# Point mutations in a nanobody designed against an HMA domain-containing protein

Target, an HMA domain-containing protein: MTQLEVLYRYEQHPTEAAMLALGNAREVYGVRRIHIDKEWKTILVEYDATRLNKQVVSQLLRRAGVDLVEEMPLIPPQPPAETPATSAAPAAPAK

Starting nanobody (VHH): QVQLVESGGGLVQPGRSLRLSCAASGYSSPILIMAWYRQAPGKQRELVASITITGRANYADSVKGRFTISRDNGKNTVYLQMNSLKPEDTAVYYCNVYLSPYWGQGTQVTVSS

Predicted starting complex, target first:
């Protein structure tokens, strides 16, 4: 059994009809879980790679009405150079 | 408004353990990916570990086998169990939600004799 995850970003929030269609997409053989983060407009799909591939997963989402923009890496990238830790370092941390 | 509060840091001797917690608030949707970062003074912030909503974890090579990330999806809380601590682990530790620009104050971890 080969379970993979894929993360996409979308632009327009799905309509109510699209959200219902996504509920039905979970019944597609090989789709395990679909999770949506409306705050950052991302959707994570867990699927069985012996049954489906990323192209089929993206087609299922688009047919349901999801406005997919791009695939996102699952591992967060290193942040760019930051100043918050430097400015916050002198706070009384361990009282 | 999104807020992140890290806790659990402290001063410990090498070889000891600490458990960090991060509570995320202000979210109305599930958080898909949460992560721990660390930053030593004068150094670039680096990814330590991340975990997806399905429980799939990733670790930096320098902490693999010693640190364990976990999460409680019901509370939007992420944890970092740090075992076999080394002086090289000394840093301010931050949690972050993937794609969020918001950072908390962090929690200081100091490992020294």
């Amino acid at each position: 059994m080969t379970q993979l995850e894929v993360l996409y970003r979308y632009e327009q929030h799905p309509t109510e009809a699209a959200m219902l269609a996504l509920g039905n997409a979970r019944e597609v053989y090989g789709v395990r879980r679909i999770h949506i983060d409306k705050e950052w407009k991302t959707i994570l799909v867990e699927y069985d790679a012996t049954r489906l591939n990323k192209q089929v997963v993206s087609q299922l989402l688009r047919r349901a009405g999801v406005d997919l923009v791009e695939e996102m890496p699952l591992i967060p990238p290193q942040p760019p150079a930051e100043t918050p830790a430097t400015s916050a370092a002198p706070a009384a941390p361990a009282k | 408004q999104v807020q992140l509060v890290e806790s659990g840091g402290g001063l410990v001797q090498p070889g000891r353990s600490l458990r960090l917690s991060c509570a995320a608030s202000g979210y109305s949707s599930p958080i898909l990916i949460m992560a721990w970062y660390r930053q030593a003074p004068g150094k670039q912030r680096e990814l330590v570990a991340s975990i997806t909503i399905t429980g799939r974890a990733n670790y930096a090579d320098s902490v693999k086998g010693r640190f364990t990330i976990s999460r409680d999806n019901g509370k939007n809380t992420v944890y970092l169990q740090m075992n076999s601590l080394k002086p090289e682990d000394t840093a301010v530790y931050y949690c972050n939600v993937y794609l969020s620009p918001y950072w908390g104050q962090g929690t200081q971890v100091t490992v020294s004799s």

In the starting model, the binder's CDR1 and CDR2 lay against target strands bearing E5, H35, D37 and T42. CDR3 met the target's loop residue W40 and, with the framework, its proline-rich stretch from P73 to P79. Numbering is sequential along each chain, not by an antibody scheme. All structures and effects came from computation, not from experiment.

## 1. I33L

Binder I33, in CDR1, touched target L74 and P76. The leucine variant ranked worse than the starting design. It kept these contacts, but binder Y37 lost its hydrogen bond to the target P77 backbone, perhaps because the altered branching shifted the proline-rich stretch.

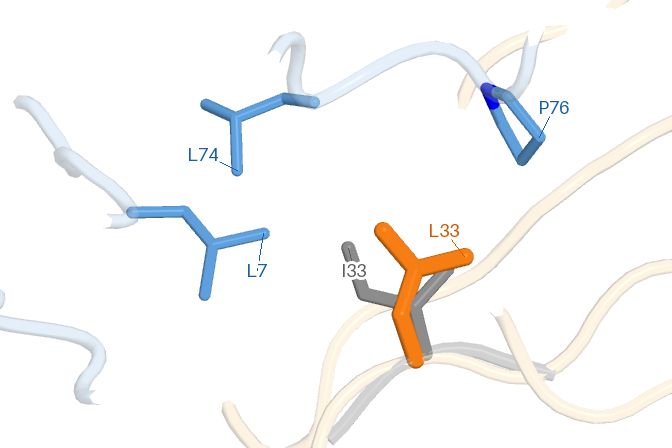
I33L near target L7, L74 and P76, with the old side chain gray, the new one orange and target residues blue. Dashes in these pictures mark polar contacts in a single prediction; the discussion ignores those that don't recur across predictions.

## 2. P101L

In CDR3, P101 rested against target W40. Leucine left the ranking about the same and was not kept. It made no consistent target contact, suggesting that the proline's contact contributed little here.

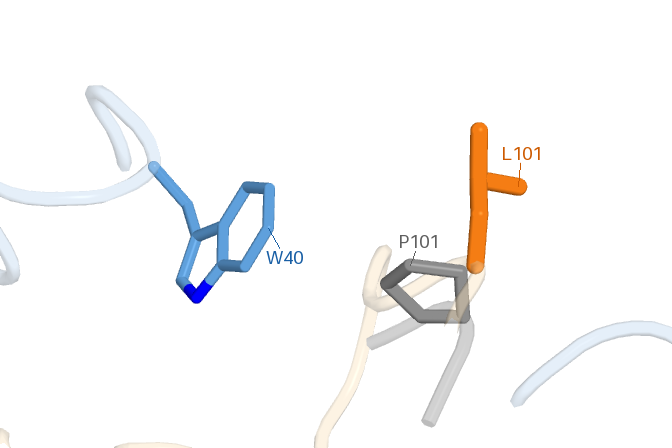
P101L beside target W40.

## 3. L99Y

CDR3 residue L99 contacted target W40 and M72. The tyrosine variant was a better predicted binder and became the best design so far. Y99 lay against target D37, W40 and T42 and hydrogen-bonded to D37. A ring tipped with a hydroxyl probably suits this mixed aromatic and polar patch.

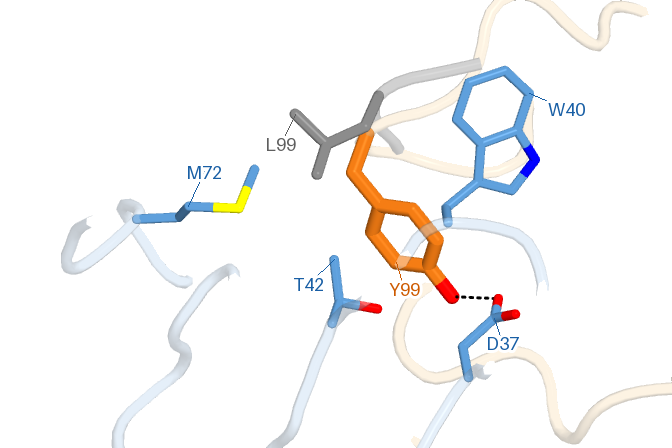
L99Y with target D37, W40, T42 and M72.

## 4. P101V

With Y99 in place, binder P101, still against target W40, was changed to valine. The calculation disfavored this candidate. V101 only grazed W40, and binder Y37 lost its hydrogen bond to target P77. Since leucine had been tolerated earlier, the cost may reflect valine's branching or the new background.

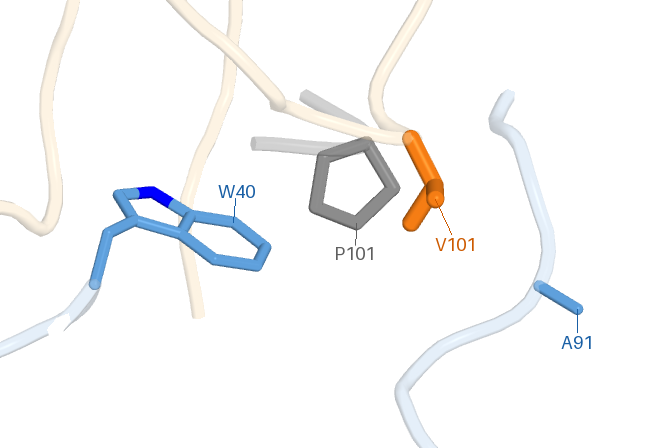
P101V with target W40 and A91.

## 5. L32N

L32 of CDR1 spanned target H35, I36, D37, T42, I43 and L44. Asparagine gave a poorer predicted binder. N32 hydrogen-bonded to target T42 and the H35 backbone but left I36, D37 and I43, while binder Y99 lost its bond to D37. The polar contacts apparently could not replace leucine's hydrophobic coverage.

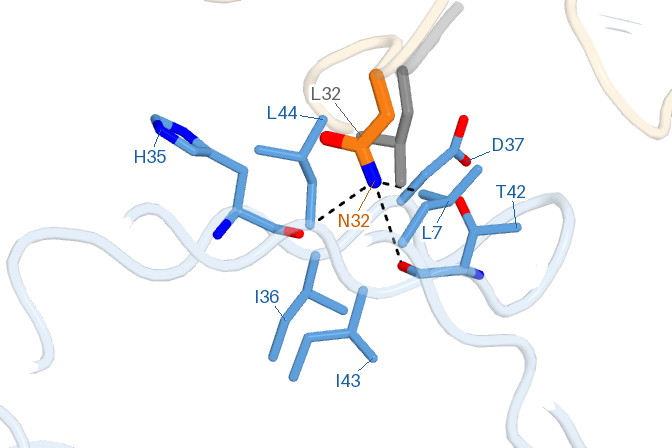
L32N among target L7, H35, I36, D37, T42, I43 and L44.

## 6. T54R

In CDR2, T54 touched and hydrogen-bonded to target E5. The arginine candidate ranked far worse. R54 formed a salt bridge with target E46, but the E5 hydrogen bond disappeared, as did the contact between binder Y99 and target D37. The long side chain may have displaced the binder despite its complementary charge.

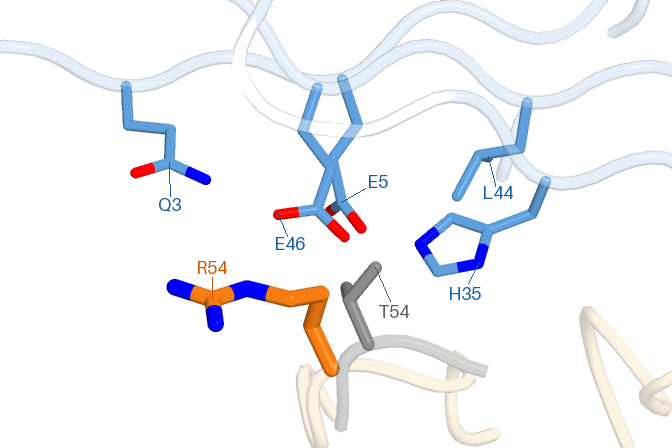
T54R with target Q3, E5, H35, L44 and E46.

## 7. Y99N

Binder Y99, which contacted target D37, W40 and T42, was replaced by asparagine. The result was a poorer predicted binder. N99 stayed against W40 and T42 and hydrogen-bonded to the W40 backbone, but was probably too short to reach D37.

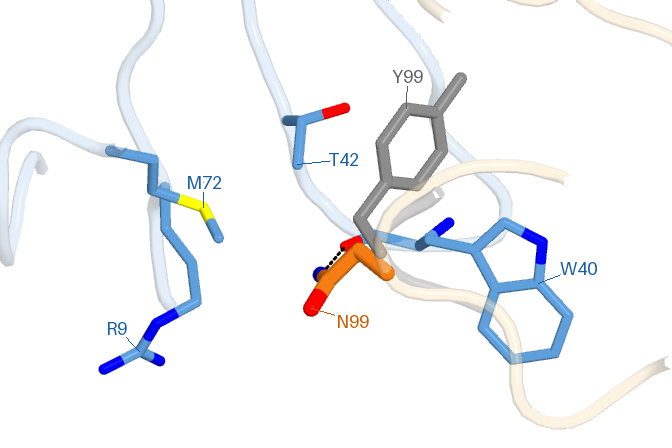
Y99N with target R9, W40, T42 and M72, the old binder superimposed on the new pose.

## 8. Y99E

The same tyrosine, hydrogen-bonded to target D37, was next changed to glutamate. This mutation was disfavored by the calculation. E99 retained only target W40. A carboxylate offers no aromatic surface and would be expected to repel D37.

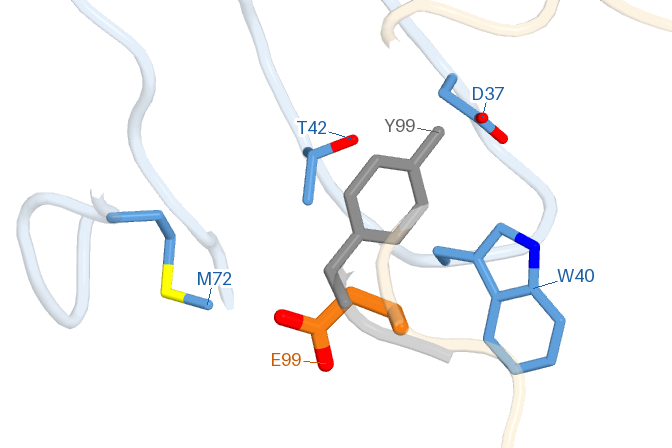
Y99E with target D37, W40, T42 and M72.

## 9. N58K

N58 of CDR2 lay against target I75. With lysine, the design ranked worse. K58 still touched I75 but found no partner for its charge, and binder Y99 lost target D37. The local contacts did not explain that distant change.

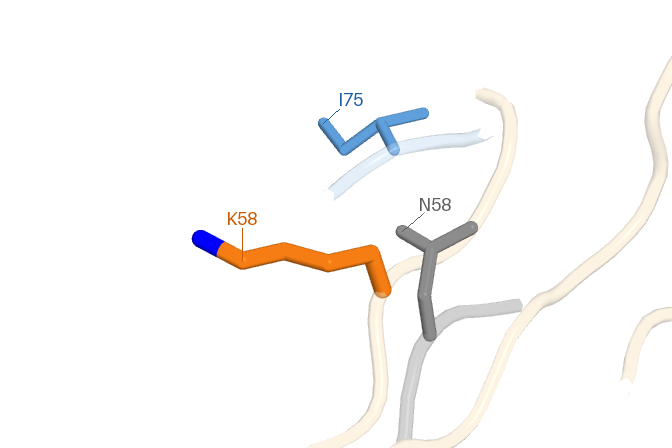
N58K beside target I75.

## 10. I53H

CDR2 residue I53 leaned on target H35. Histidine produced a far poorer predicted binder. H53 remained against H35, while neighboring binder T52 lost target L44. An aliphatic group may fit here better than a polar ring, although the contacts did not account for so large a drop.

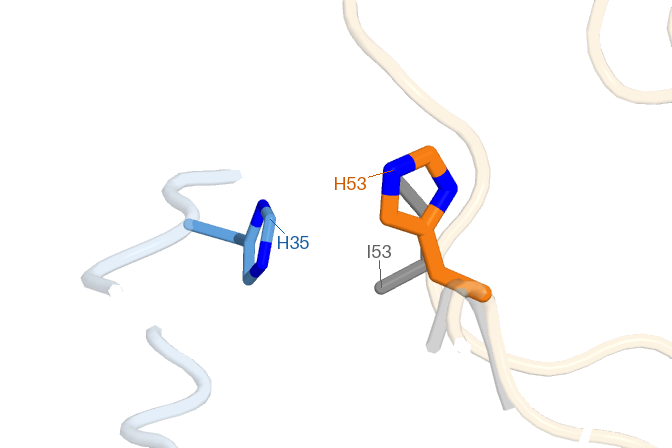
I53H beside target H35.

## 11. R56S

Binder R56, in CDR2, touched target E5. The serine candidate ranked about level with the best design so far and was set aside. S56 hydrogen-bonded to E5, which may have offset the loss of the larger, charged side chain.

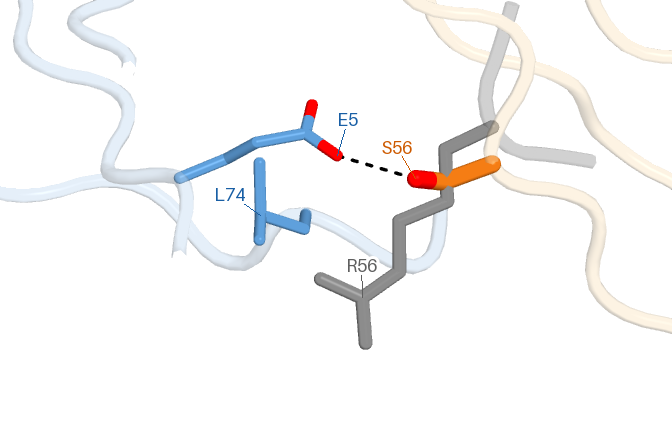
R56S with target E5 and L74.

## 12. T54N

Binder T54, the hydrogen-bond partner of target E5, was changed to asparagine. The calculation favored this candidate, which became the best design so far. N54 kept the E5 bond, added one to target H35 and touched E46. A compact amide, able to donate and accept hydrogen bonds, seems well matched to this polar cluster.

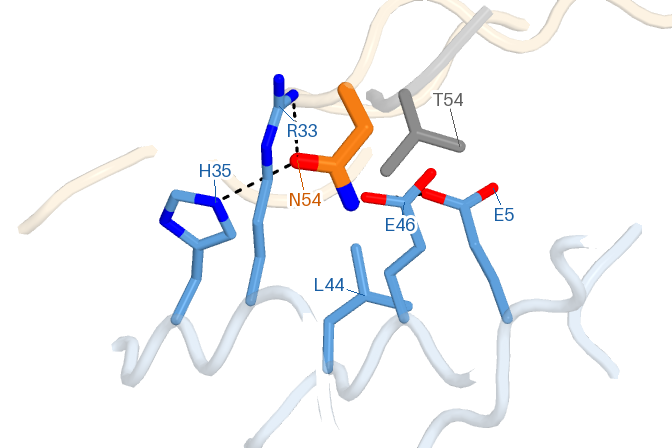
T54N with target E5, R33, H35, L44 and E46.

## 13. N54D

The new binder N54, bonded to target E5 and H35, was replaced by aspartate. This candidate ranked worse. D54 kept the H35 bond and formed a salt bridge with target R33, but lost the E5 bond and placed negative charge near E5 and E46. Repulsion probably outweighed the new ion pair.

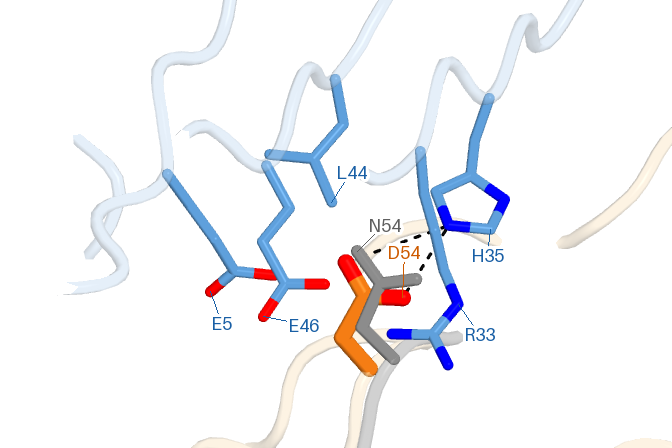
N54D with target E5, R33, H35, L44 and E46.

## 14. I53V

Binder I53, against target H35, was shortened to valine. Predicted binding was essentially unchanged, and isoleucine was retained. V53 preserved the H35 contact, consistent with a branched aliphatic side chain being sufficient.

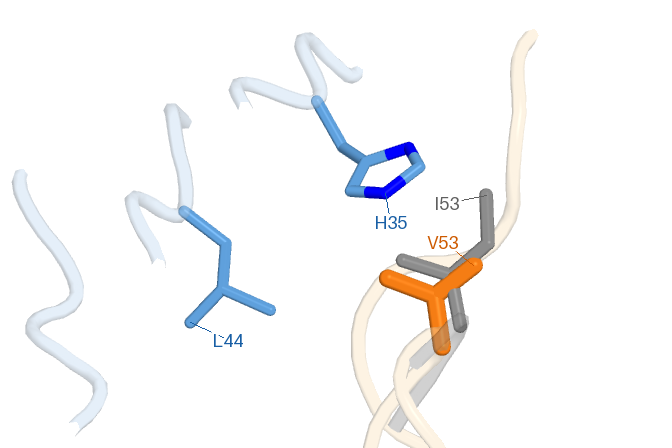
I53V with target H35 and L44.

## 15. S100T

S100 of CDR3 touched target W40. The threonine variant ranked better and became the best design so far. T100 also touched W40 and gained no new partner. Its extra methyl group may fit more snugly against the indole or steady the loop, but the contacts did not establish why it helped.

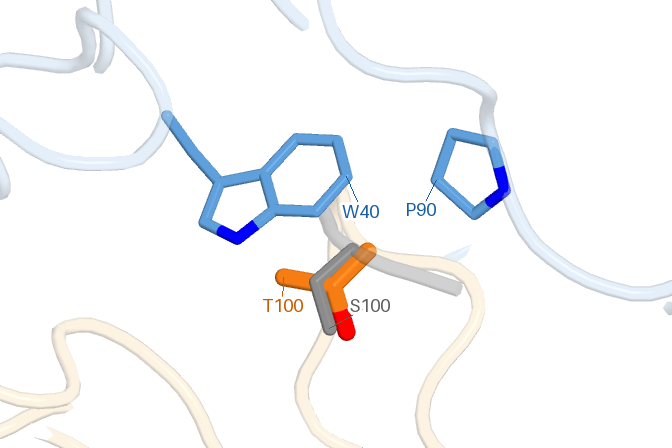
S100T with target W40 and P90.

## 16. N96L

CDR3 residue N96 had no persistent target contact. The calculation was roughly indifferent to leucine, which was not adopted. L96 likewise stayed clear of the target, probably explaining the lack of effect.

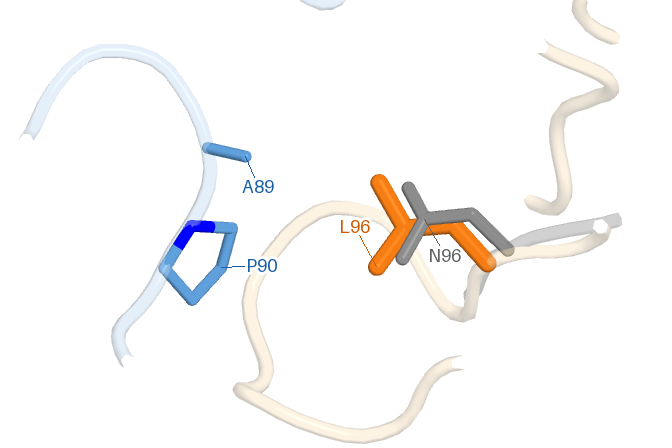
N96L with target A89 and P90.

## Final design and preferences of the target

The best design overall was T54N/L99Y/S100T. It was a far better predicted binder than the starting nanobody, and its interface was modelled with confidence.

Final sequence: QVQLVESGGGLVQPGRSLRLSCAASGYSSPILIMAWYRQAPGKQRELVASITINGRANYADSVKGRFTISRDNGKNTVYLQMNSLKPEDTAVYYCNVYYTPYWGQGTQVTVSS

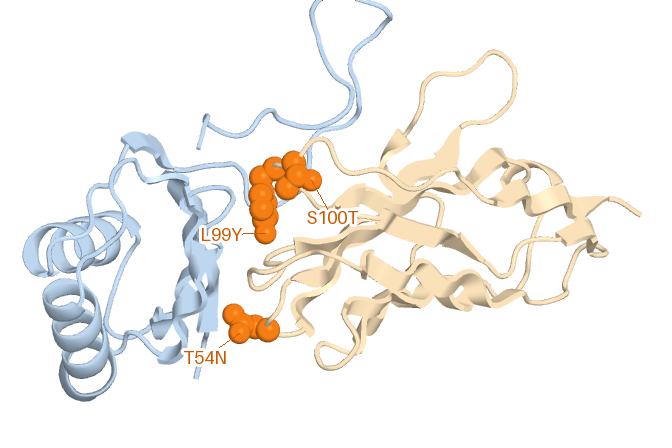
The final complex, with the target pale blue, the binder pale orange and the mutated side chains as orange spheres.

The predictions favored hydrophobic coverage of the target's strands, with binder L32 across H35, D37 and T42 to L44, and isoleucine or valine at binder position 53 against H35. At the target's D37/W40 patch, they favored tyrosine at binder position 99, followed by threonine at 100. Near target E5, R33, H35 and E46, they favored a compact, neutral hydrogen-bonding residue at binder position 54, with asparagine ranking best.

The target's proline-rich stretch was held by binder I33, Y37, L47, S50, N58 and Y98, and neither mutation tried there helped. Binder positions 56 and 96 each tolerated the substitution tested, while 101 gave mixed results.

The calculations argued against asparagine at binder position 32, histidine at 53, smaller polar or acidic residues at 99, and either charge at 54, even where a salt bridge formed.